Binder mutants modelled against a bacterial peptidase family U32 C-terminal domain-containing protein

The target was a bacterial peptidase family U32 C-terminal domain-containing protein.

Target sequence: MAKGVINLKQVGQVTHYYDKISVAVINLSSKLKVGETVKFSHHDDEFTQTVSSMQKDHQVIEKAGKGEEIAIKTDKKVKSGDKVYLVS

Starting minibinder sequence: SIQRRQVEALARAAKEKIRIYGNEVKKRGIRSPKLVQLYRRSLEFYPEIRAKYETGKYSSRDAKIGLDFIVNMLKDYTARLRRGELNNNTV

Modelled complex:
């Protein structure tokens, strides 16, 4: 919805991407829950999506916090270094 | 090594989950693009991650994360297909 003025809270940064299965590994700097909407951003390239599932350490999880590394399936390609922001 | 054995066990699990998921898609006449593409992409992913691991481009950690994800995702999708929660009308 709103652009340019939004100072969304960064919740993580992509550390790796598995292109064939569209899976991003994200190092979290804040808590994140399944059902929340995030924005992936790399310079002027960005998109939003709902977190429909998360995985950590062989398990599907519902939430994760600061310092945790999690994996999620992305709607579009991302790459290492992309920032992840909480939208809602 | 322990790490190599763990990667190989997950690779075997991933290969099996891909086969099972593909069989369910075919058996049920699934035409949903997203469900069919998940199968096709998984078939491409398996040899790619194996090659990257074998050539040292992926660490054991990288290989395990990717293999774990596909194992869990296909297990879930297979279960949903078997329960009728996913079909040509739901995706």
């Amino acid at each position: 919805m709103a652009k340019g003025v939004i100072n969304l809270k960064q919740v993580g940064q992509v550390t790796h991407y598995y292109d064939k299965i569209s899976v991003a590994v994200i190092n979290l700097s804040s808590k994140l829950k399944v059902g929340e909407t995030v924005k992936f951003s790399h310079h002027d390239d960005e998109f939003t999506q709902t977190v429909s599932s998360m995985q950590k350490d062989h398990q599907v999880i519902e939430k994760a916090g600061k310092g945790e590394e999690i994996a999620i399936k992305t709607d579009k390609k991302v790459k290492s270094g992309d920032k992840v922001y909480l939208v809602s | 090594s322990i790490q190599r054995r763990q990667v190989e066990a997950l690779a075997r699990a991933a290969k099996e989950k891909i086969r099972i998921y593909g069989n369910e898609v075919k058996k049920r006449g699934i035409r949903s693009p997203k469900l069919v593409q998940l199968y096709r992409r998984s078939l491409e992913f398996y040899p790619e991650i194996r090659a990257k691991y074998e050539t040292g481009k992926y660490s054991s950690r990288d290989a395990k994360i990717g293999l774990d994800f596909i194992v869990n995702m296909l297990k879930d999708y297979t279960a949903r297909l078997r329960r009728g929660e996913l079909n040509n009308n739901t995706v």

All structures and outcomes were computed, so prediction rather than experiment settled each comparison.

1. The binder with aspartate in place of Phe45 was predicted to be a far weaker hit than the starting design, which served as the baseline. From helix 2, Phe45 had rested against target Tyr18, Lys20 and Ile21, whereas the mutant could not be placed reliably on the target. A carboxylate may have been poorly tolerated beside the tyrosine ring and the isoleucine, despite the nearby lysine. The change was dropped.

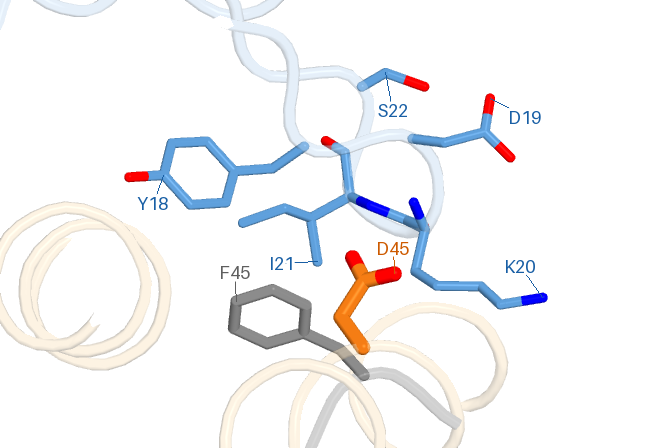
Aspartate (orange) in place of Phe45 (gray), overlaid on the baseline pose, with target Tyr18, Lys20, Ile21 and their neighbours in blue. Here and below, any dashes link polar atoms that lie close in one sampled model; the discussion ignores those that don't recur across predictions.

2. The binder was given isoleucine in place of Phe69, and predicted binding was impaired. On helix 3, the phenyl ring had spanned target Val23, Gln55, Ala71, Ile72 and Lys73. Isoleucine kept Val23 and Ala71 but exchanged the others for Tyr18 and Ile21. Its branched shape perhaps suited this largely strand-built surface less well, and Phe69 was retained.

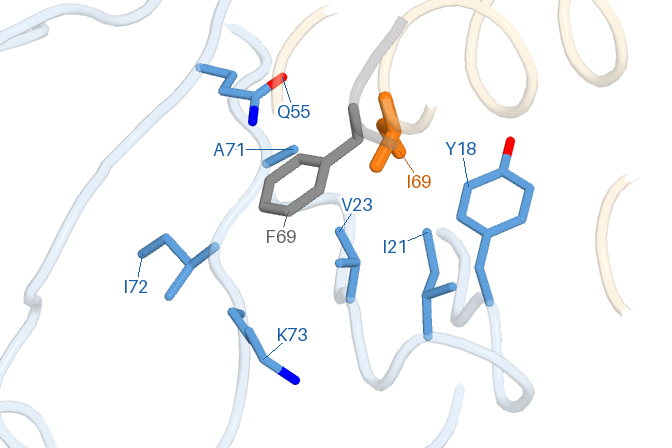
Isoleucine in place of Phe69, with target Tyr18, Ile21, Val23, Gln55 and Ala71 to Lys73.

3. Asparagine in place of Tyr58 was modelled next, and it appeared to impair binding severely. Tyr58, in a binder loop, had hydrogen-bonded to target His16 and lain against both His16 and Tyr18. No dependable bound arrangement emerged with asparagine, which suggested that a small hydrogen-bonding group could not substitute for the ring. The baseline stood.

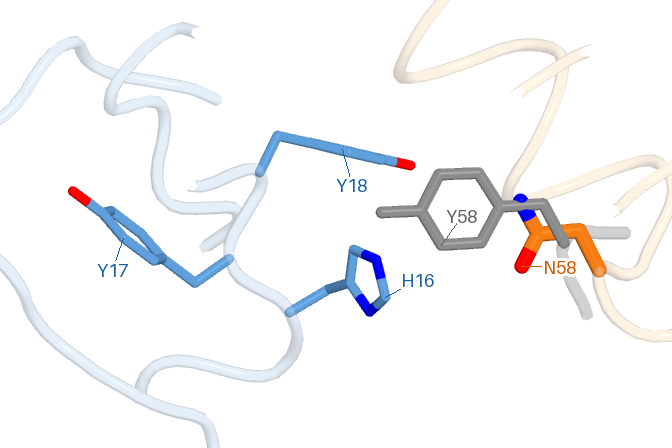
Asparagine in place of Tyr58, beside target His16, Tyr17 and Tyr18.

4. With histidine in place of Asn72, the predicted interaction was essentially undisturbed. This helix 3 asparagine had formed hydrogen bonds to target Gln55 and the backbone of target His58. Histidine lost both but lay against Gln55, His58 and Val60, so ring contact may have compensated for the polar bonds. The change was not adopted.

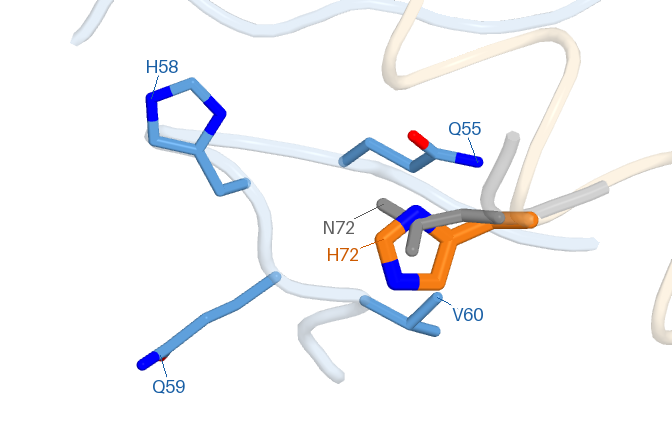
Histidine in place of Asn72, with target Gln55, His58, Gln59 and Val60.

5. Modelling methionine in place of Phe69 suggested much poorer binding. The ring had covered the target patch around Val23 and Ala71, but the mutant had no trustworthy bound structure from which to read new contacts. Hydrophobicity alone was apparently insufficient here, although the size of the loss went unexplained. Phenylalanine stayed.

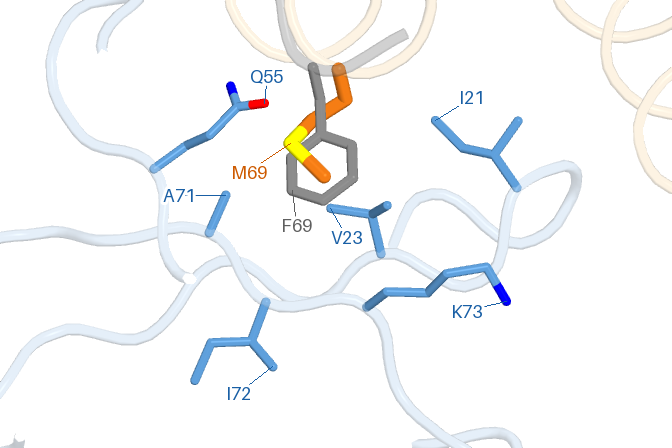
Methionine in place of Phe69, with target Ile21, Val23, Gln55 and Ala71 to Lys73.

6. Following introduction of phenylalanine in place of Gly66, the binder was expected to bind far less tightly. The glycine, on helix 3, had only grazed target Tyr18 and Ile21, and the mutant's position on the target was uncertain. Having no side chain, glycine allows a helix to approach another surface closely, and a bulky ring probably obstructed that approach. Gly66 was kept.

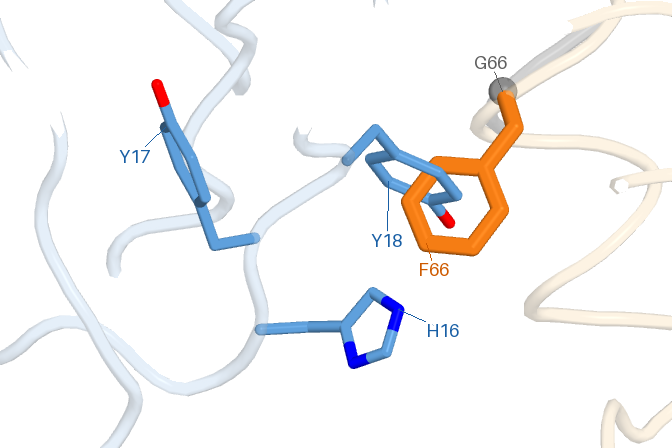
Phenylalanine in place of Gly66, overlaid on the baseline pose, with target His16, Tyr17 and Tyr18.

7. The mutant with isoleucine in place of Tyr58 was computed to be a much weaker hit than the baseline. Isoleucine could offer neither the tyrosine's hydrogen bond to target His16 nor a flat face for His16 and Tyr18, and no convincing complex was obtained. Taken with the asparagine mutant, this implied that the loop position preferred an aromatic ring with a polar group. The change was discarded.

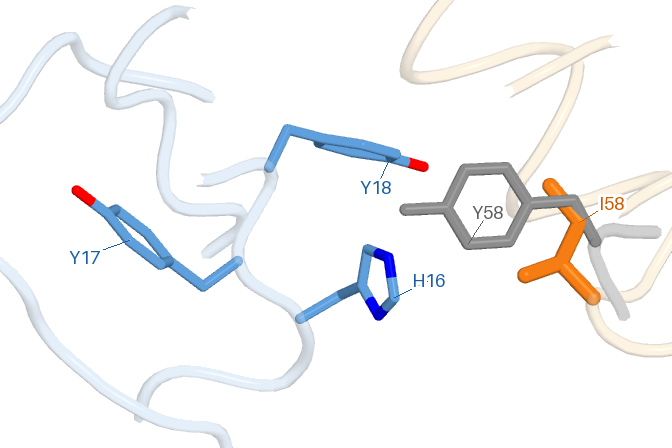
Isoleucine in place of Tyr58, beside target His16, Tyr17 and Tyr18.

8. The binder received alanine in place of Phe45, and the predicted consequence was enhanced binding. Alanine gave up the contacts with target Tyr18 and Ile21 and touched only Lys20. One helical turn away, binder Glu48 went from simply resting against Lys20 to forming a salt bridge with it. A small, neutral residue may have made room for this pairing without placing a charge near the nonpolar surface, as aspartate had. This mutant became the baseline.

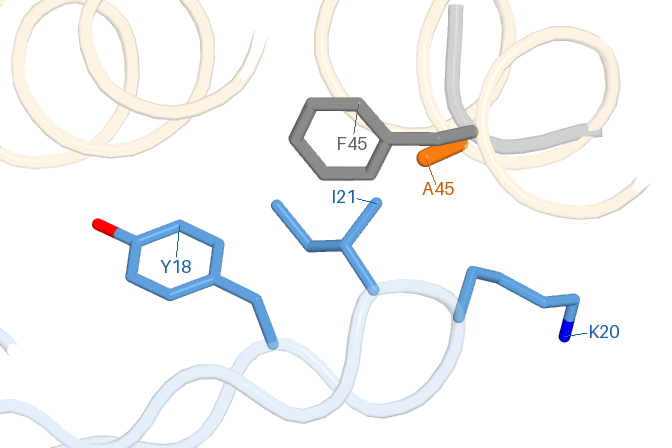
Alanine in place of Phe45, with target Tyr18, Lys20 and Ile21.

9. Tyrosine in place of Glu44 was modelled on the Ala45 baseline, and it appeared to impair binding. Both residues reached from helix 2 to target Lys20, and in the mutant binder Glu48 also leaned against that lysine. The contacts gave no clear cause, although removing a negative charge near Lys20 could have been unfavorable. Glu44 was retained.

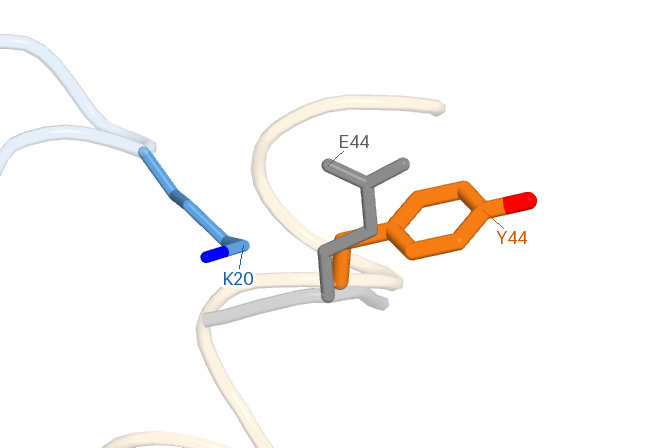
Tyrosine in place of Glu44, next to target Lys20.

10. Owing to glutamate in place of Arg61, the modelled interaction was badly undermined. The arginine, on helix 3, had formed a salt bridge with target Glu69, whereas glutamate made no persistent contact, probably because the like charges repelled. The bridge from binder Glu48 to target Lys20 also disappeared, while binder Met73 gained a contact with target Ile21. The change was rejected.

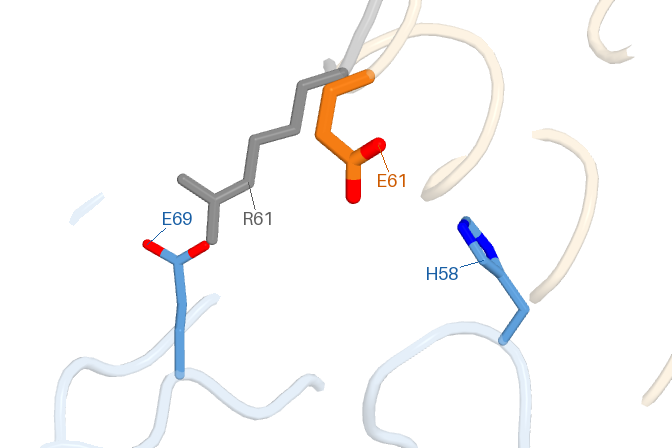
Glutamate in place of Arg61, with target His58 and Glu69.

11. The calculation for leucine in place of Phe69 suggested poorer binding. Leucine met target Tyr18, Ile21 and Val23 but no longer reached Gln55, Ala71, Ile72 or Lys73, and binder Met73 picked up target Ile21. The shift resembled that seen with isoleucine, consistent with bulky aliphatic side chains fitting this site awkwardly. The baseline was unchanged.

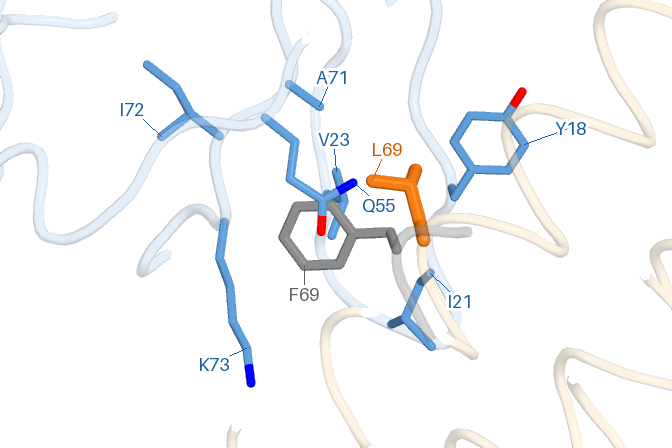
Leucine in place of Phe69, with target Tyr18, Ile21, Val23, Gln55 and Ala71 to Lys73.

12. After leucine was put in place of Asp62, the binder was predicted to bind far more tightly. This helix 3 position kept its backbone hydrogen bond to target Tyr18, and the new side chain settled against target His16. Binder Gly66 also gained a backbone hydrogen bond to Tyr18. Exchanging a carboxylate, which is costly to remove from water, for a nonpolar group plausibly let the helix sit more snugly on these two rings. Leu62 joined Ala45 in the baseline.

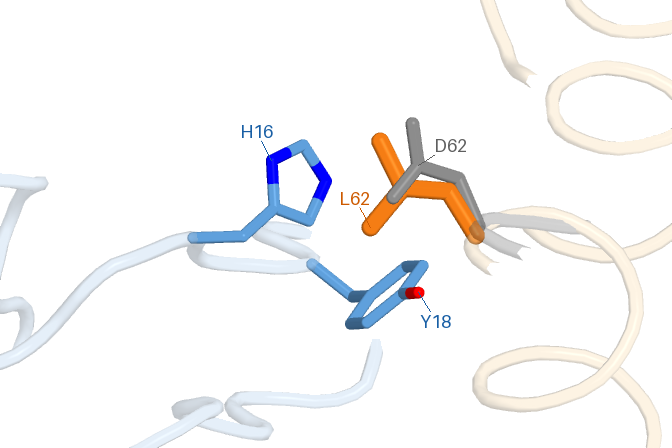
Leucine in place of Asp62, with target His16 and Tyr18.

13. The binder with valine in place of Ile49 was predicted to be a hit comparable to the new baseline. Ile49 had extended from helix 2 to target Tyr18, and valine, one carbon shorter, made no lasting contact with the target. That contact therefore seemed to contribute little. With nothing gained, Ile49 was kept.

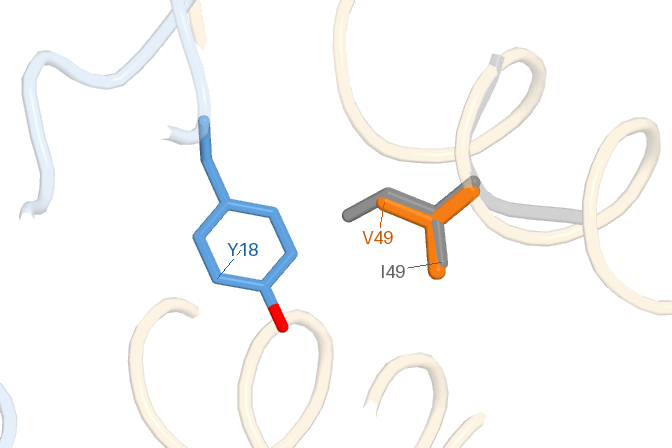
Valine in place of Ile49, near target Tyr18.

14. The binder was altered to carry tryptophan in place of Phe69, with no net effect on computed binding. The indole preserved all the phenyl ring's target partners and added Ile21, while binder Met73 lost contact with target Lys73. The site appeared to accept a larger aromatic group without rewarding it, and the change was not carried forward.

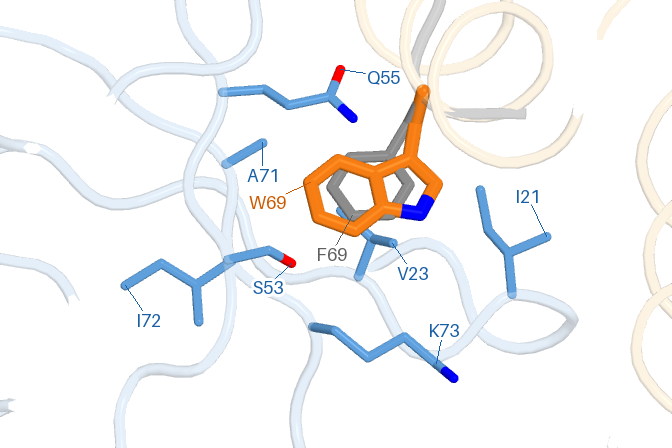
Tryptophan in place of Phe69, with target Ile21, Val23, Ser53, Gln55 and Ala71 to Lys73.

15. Alanine in place of Phe69 was then modelled, and it appeared to leave binding about the same. Alanine touched only target Val23. Binder Ile49 and Asn72 lost their packing against target Tyr18 and Gln55, respectively, and binder Met73 gained target Ile21. These contacts did not explain why alanine was tolerated when larger aliphatic residues were not. A small residue may have avoided an awkward fit, or Leu62, absent from those earlier mutants, may have made the position more forgiving. Phe69 remained.

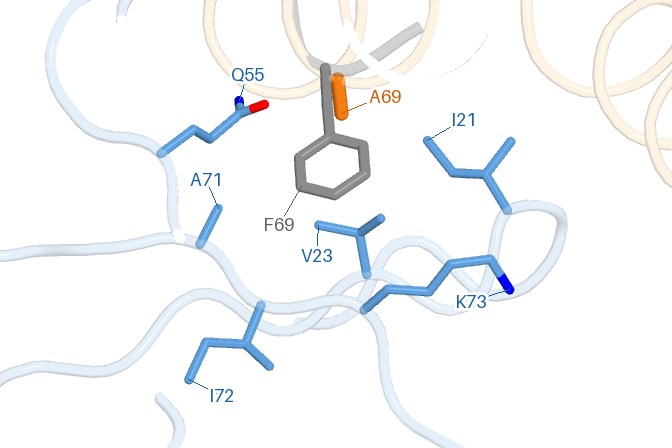
Alanine in place of Phe69, with target Ile21, Val23, Gln55 and Ala71 to Lys73.

16. With histidine in place of Tyr58, the predicted interaction was weakened. Histidine reproduced the hydrogen bond to target His16 and the contacts with His16 and Tyr18, so no lost partner accounted for the result. The penalty was milder than those of asparagine and isoleucine on the starting design, suggesting that a smaller polar ring was a partial substitute. Tyrosine was retained.

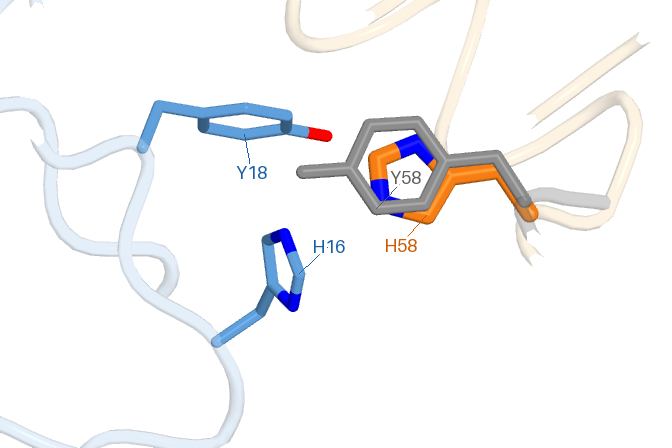
Histidine in place of Tyr58, beside target His16 and Tyr18.

17. Modelling tyrosine in place of Met73 suggested essentially unchanged binding. Either side chain lay against target Lys73 from helix 3. Binder Asp68 lost its hydrogen bond to the backbone of target His58, at no evident net cost. The ring seemed to offer no advantage over methionine, and the baseline stood.

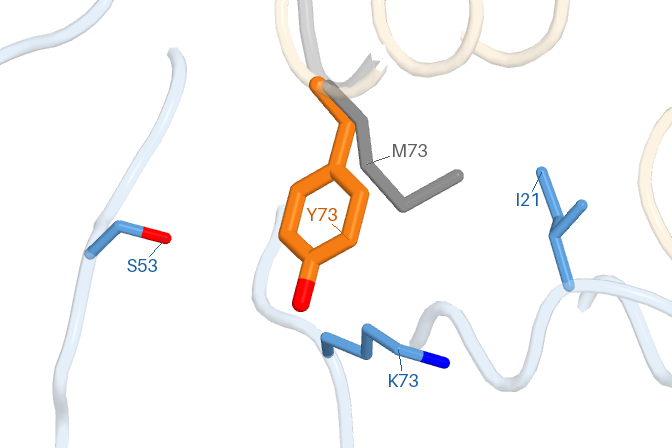
Tyrosine in place of Met73, with target Ile21, Ser53 and Lys73.

18. Following introduction of alanine in place of Asp68, the binder was expected to bind more tightly. The aspartate, on helix 3, had touched target His58 and hydrogen-bonded to both its side chain and its backbone. Alanine kept only the nonpolar contact, so the contacts alone did not explain the gain. The bonds may not have repaid the cost of desolvating a carboxylate, and alanine's greater helix propensity may also have helped. This mutant became the baseline.

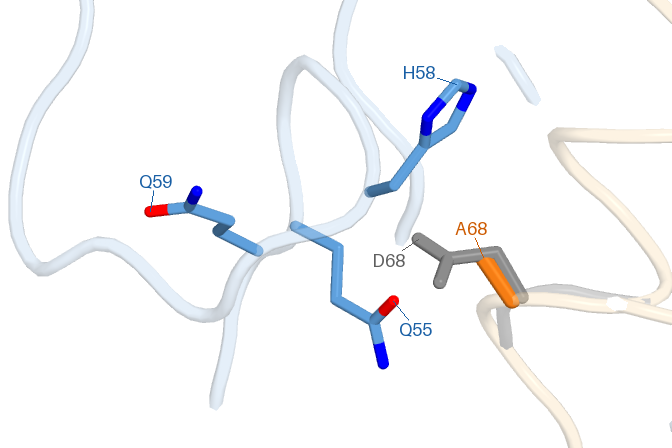
Alanine in place of Asp68, with target Gln55, His58 and Gln59.

19. The mutant with valine in place of Arg41 was computed to be a hit on a par with the baseline. The arginine, on helix 2, had lain alongside target Lys20, whereas valine touched the neighbouring Ile21. One modest contact had apparently been traded for another, and Arg41 was kept.

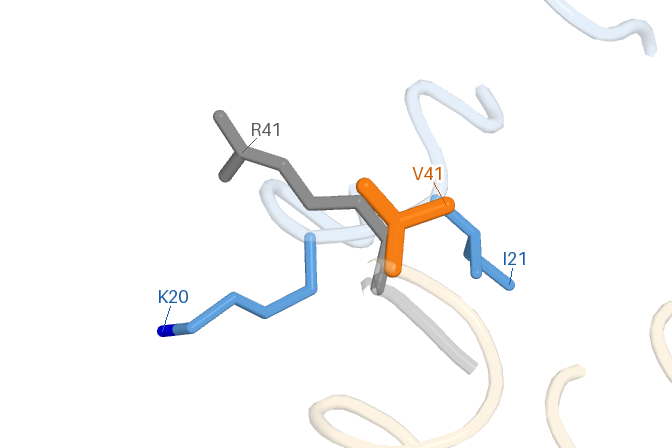
Valine in place of Arg41, with target Lys20 and Ile21.

The best design carried alanine in place of Phe45, leucine in place of Asp62 and alanine in place of Asp68. It was predicted to bind far better than the starting design, and its interface was modelled with confidence.

Final sequence: SIQRRQVEALARAAKEKIRIYGNEVKKRGIRSPKLVQLYRRSLEAYPEIRAKYETGKYSSRLAKIGLAFIVNMLKDYTARLRRGELNNNTV

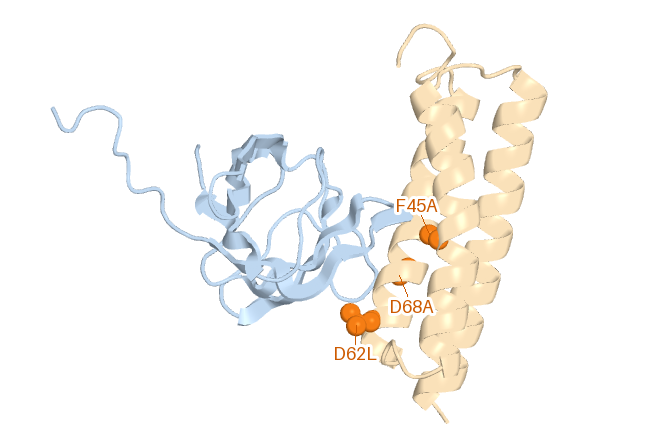
The whole final complex, with the target pale blue, the binder pale orange and the side chains of Ala45, Leu62 and Ala68 as orange spheres.

Overall, the predictions favored a binder fitted closely around target His16 and Tyr18. On the binder, this called for tyrosine at position 58 to supply a ring and a hydrogen bond, nonpolar leucine at 62, and glycine rather than a bulky residue at 66. Complementary charges were favored alongside this core, with binder Arg61 paired to target Glu69, and binder Glu44 and Glu48 beside target Lys20. Small, neutral alanine was preferred at position 45, next to target Lys20, and at position 68, against target His58.

At binder position 69, facing target Val23 and Ala71, phenylalanine, tryptophan and alanine were comparable once Leu62 was present, while positions 41, 49, 72 and 73 each tolerated the one alternative tried. The predictions disfavored acidic residues at 45, 61, 62 and 68, tyrosine at 44, a large ring at 66 and every tested replacement of Tyr58. On the baselines where they were tried, isoleucine, leucine and especially methionine were also disfavored at 69.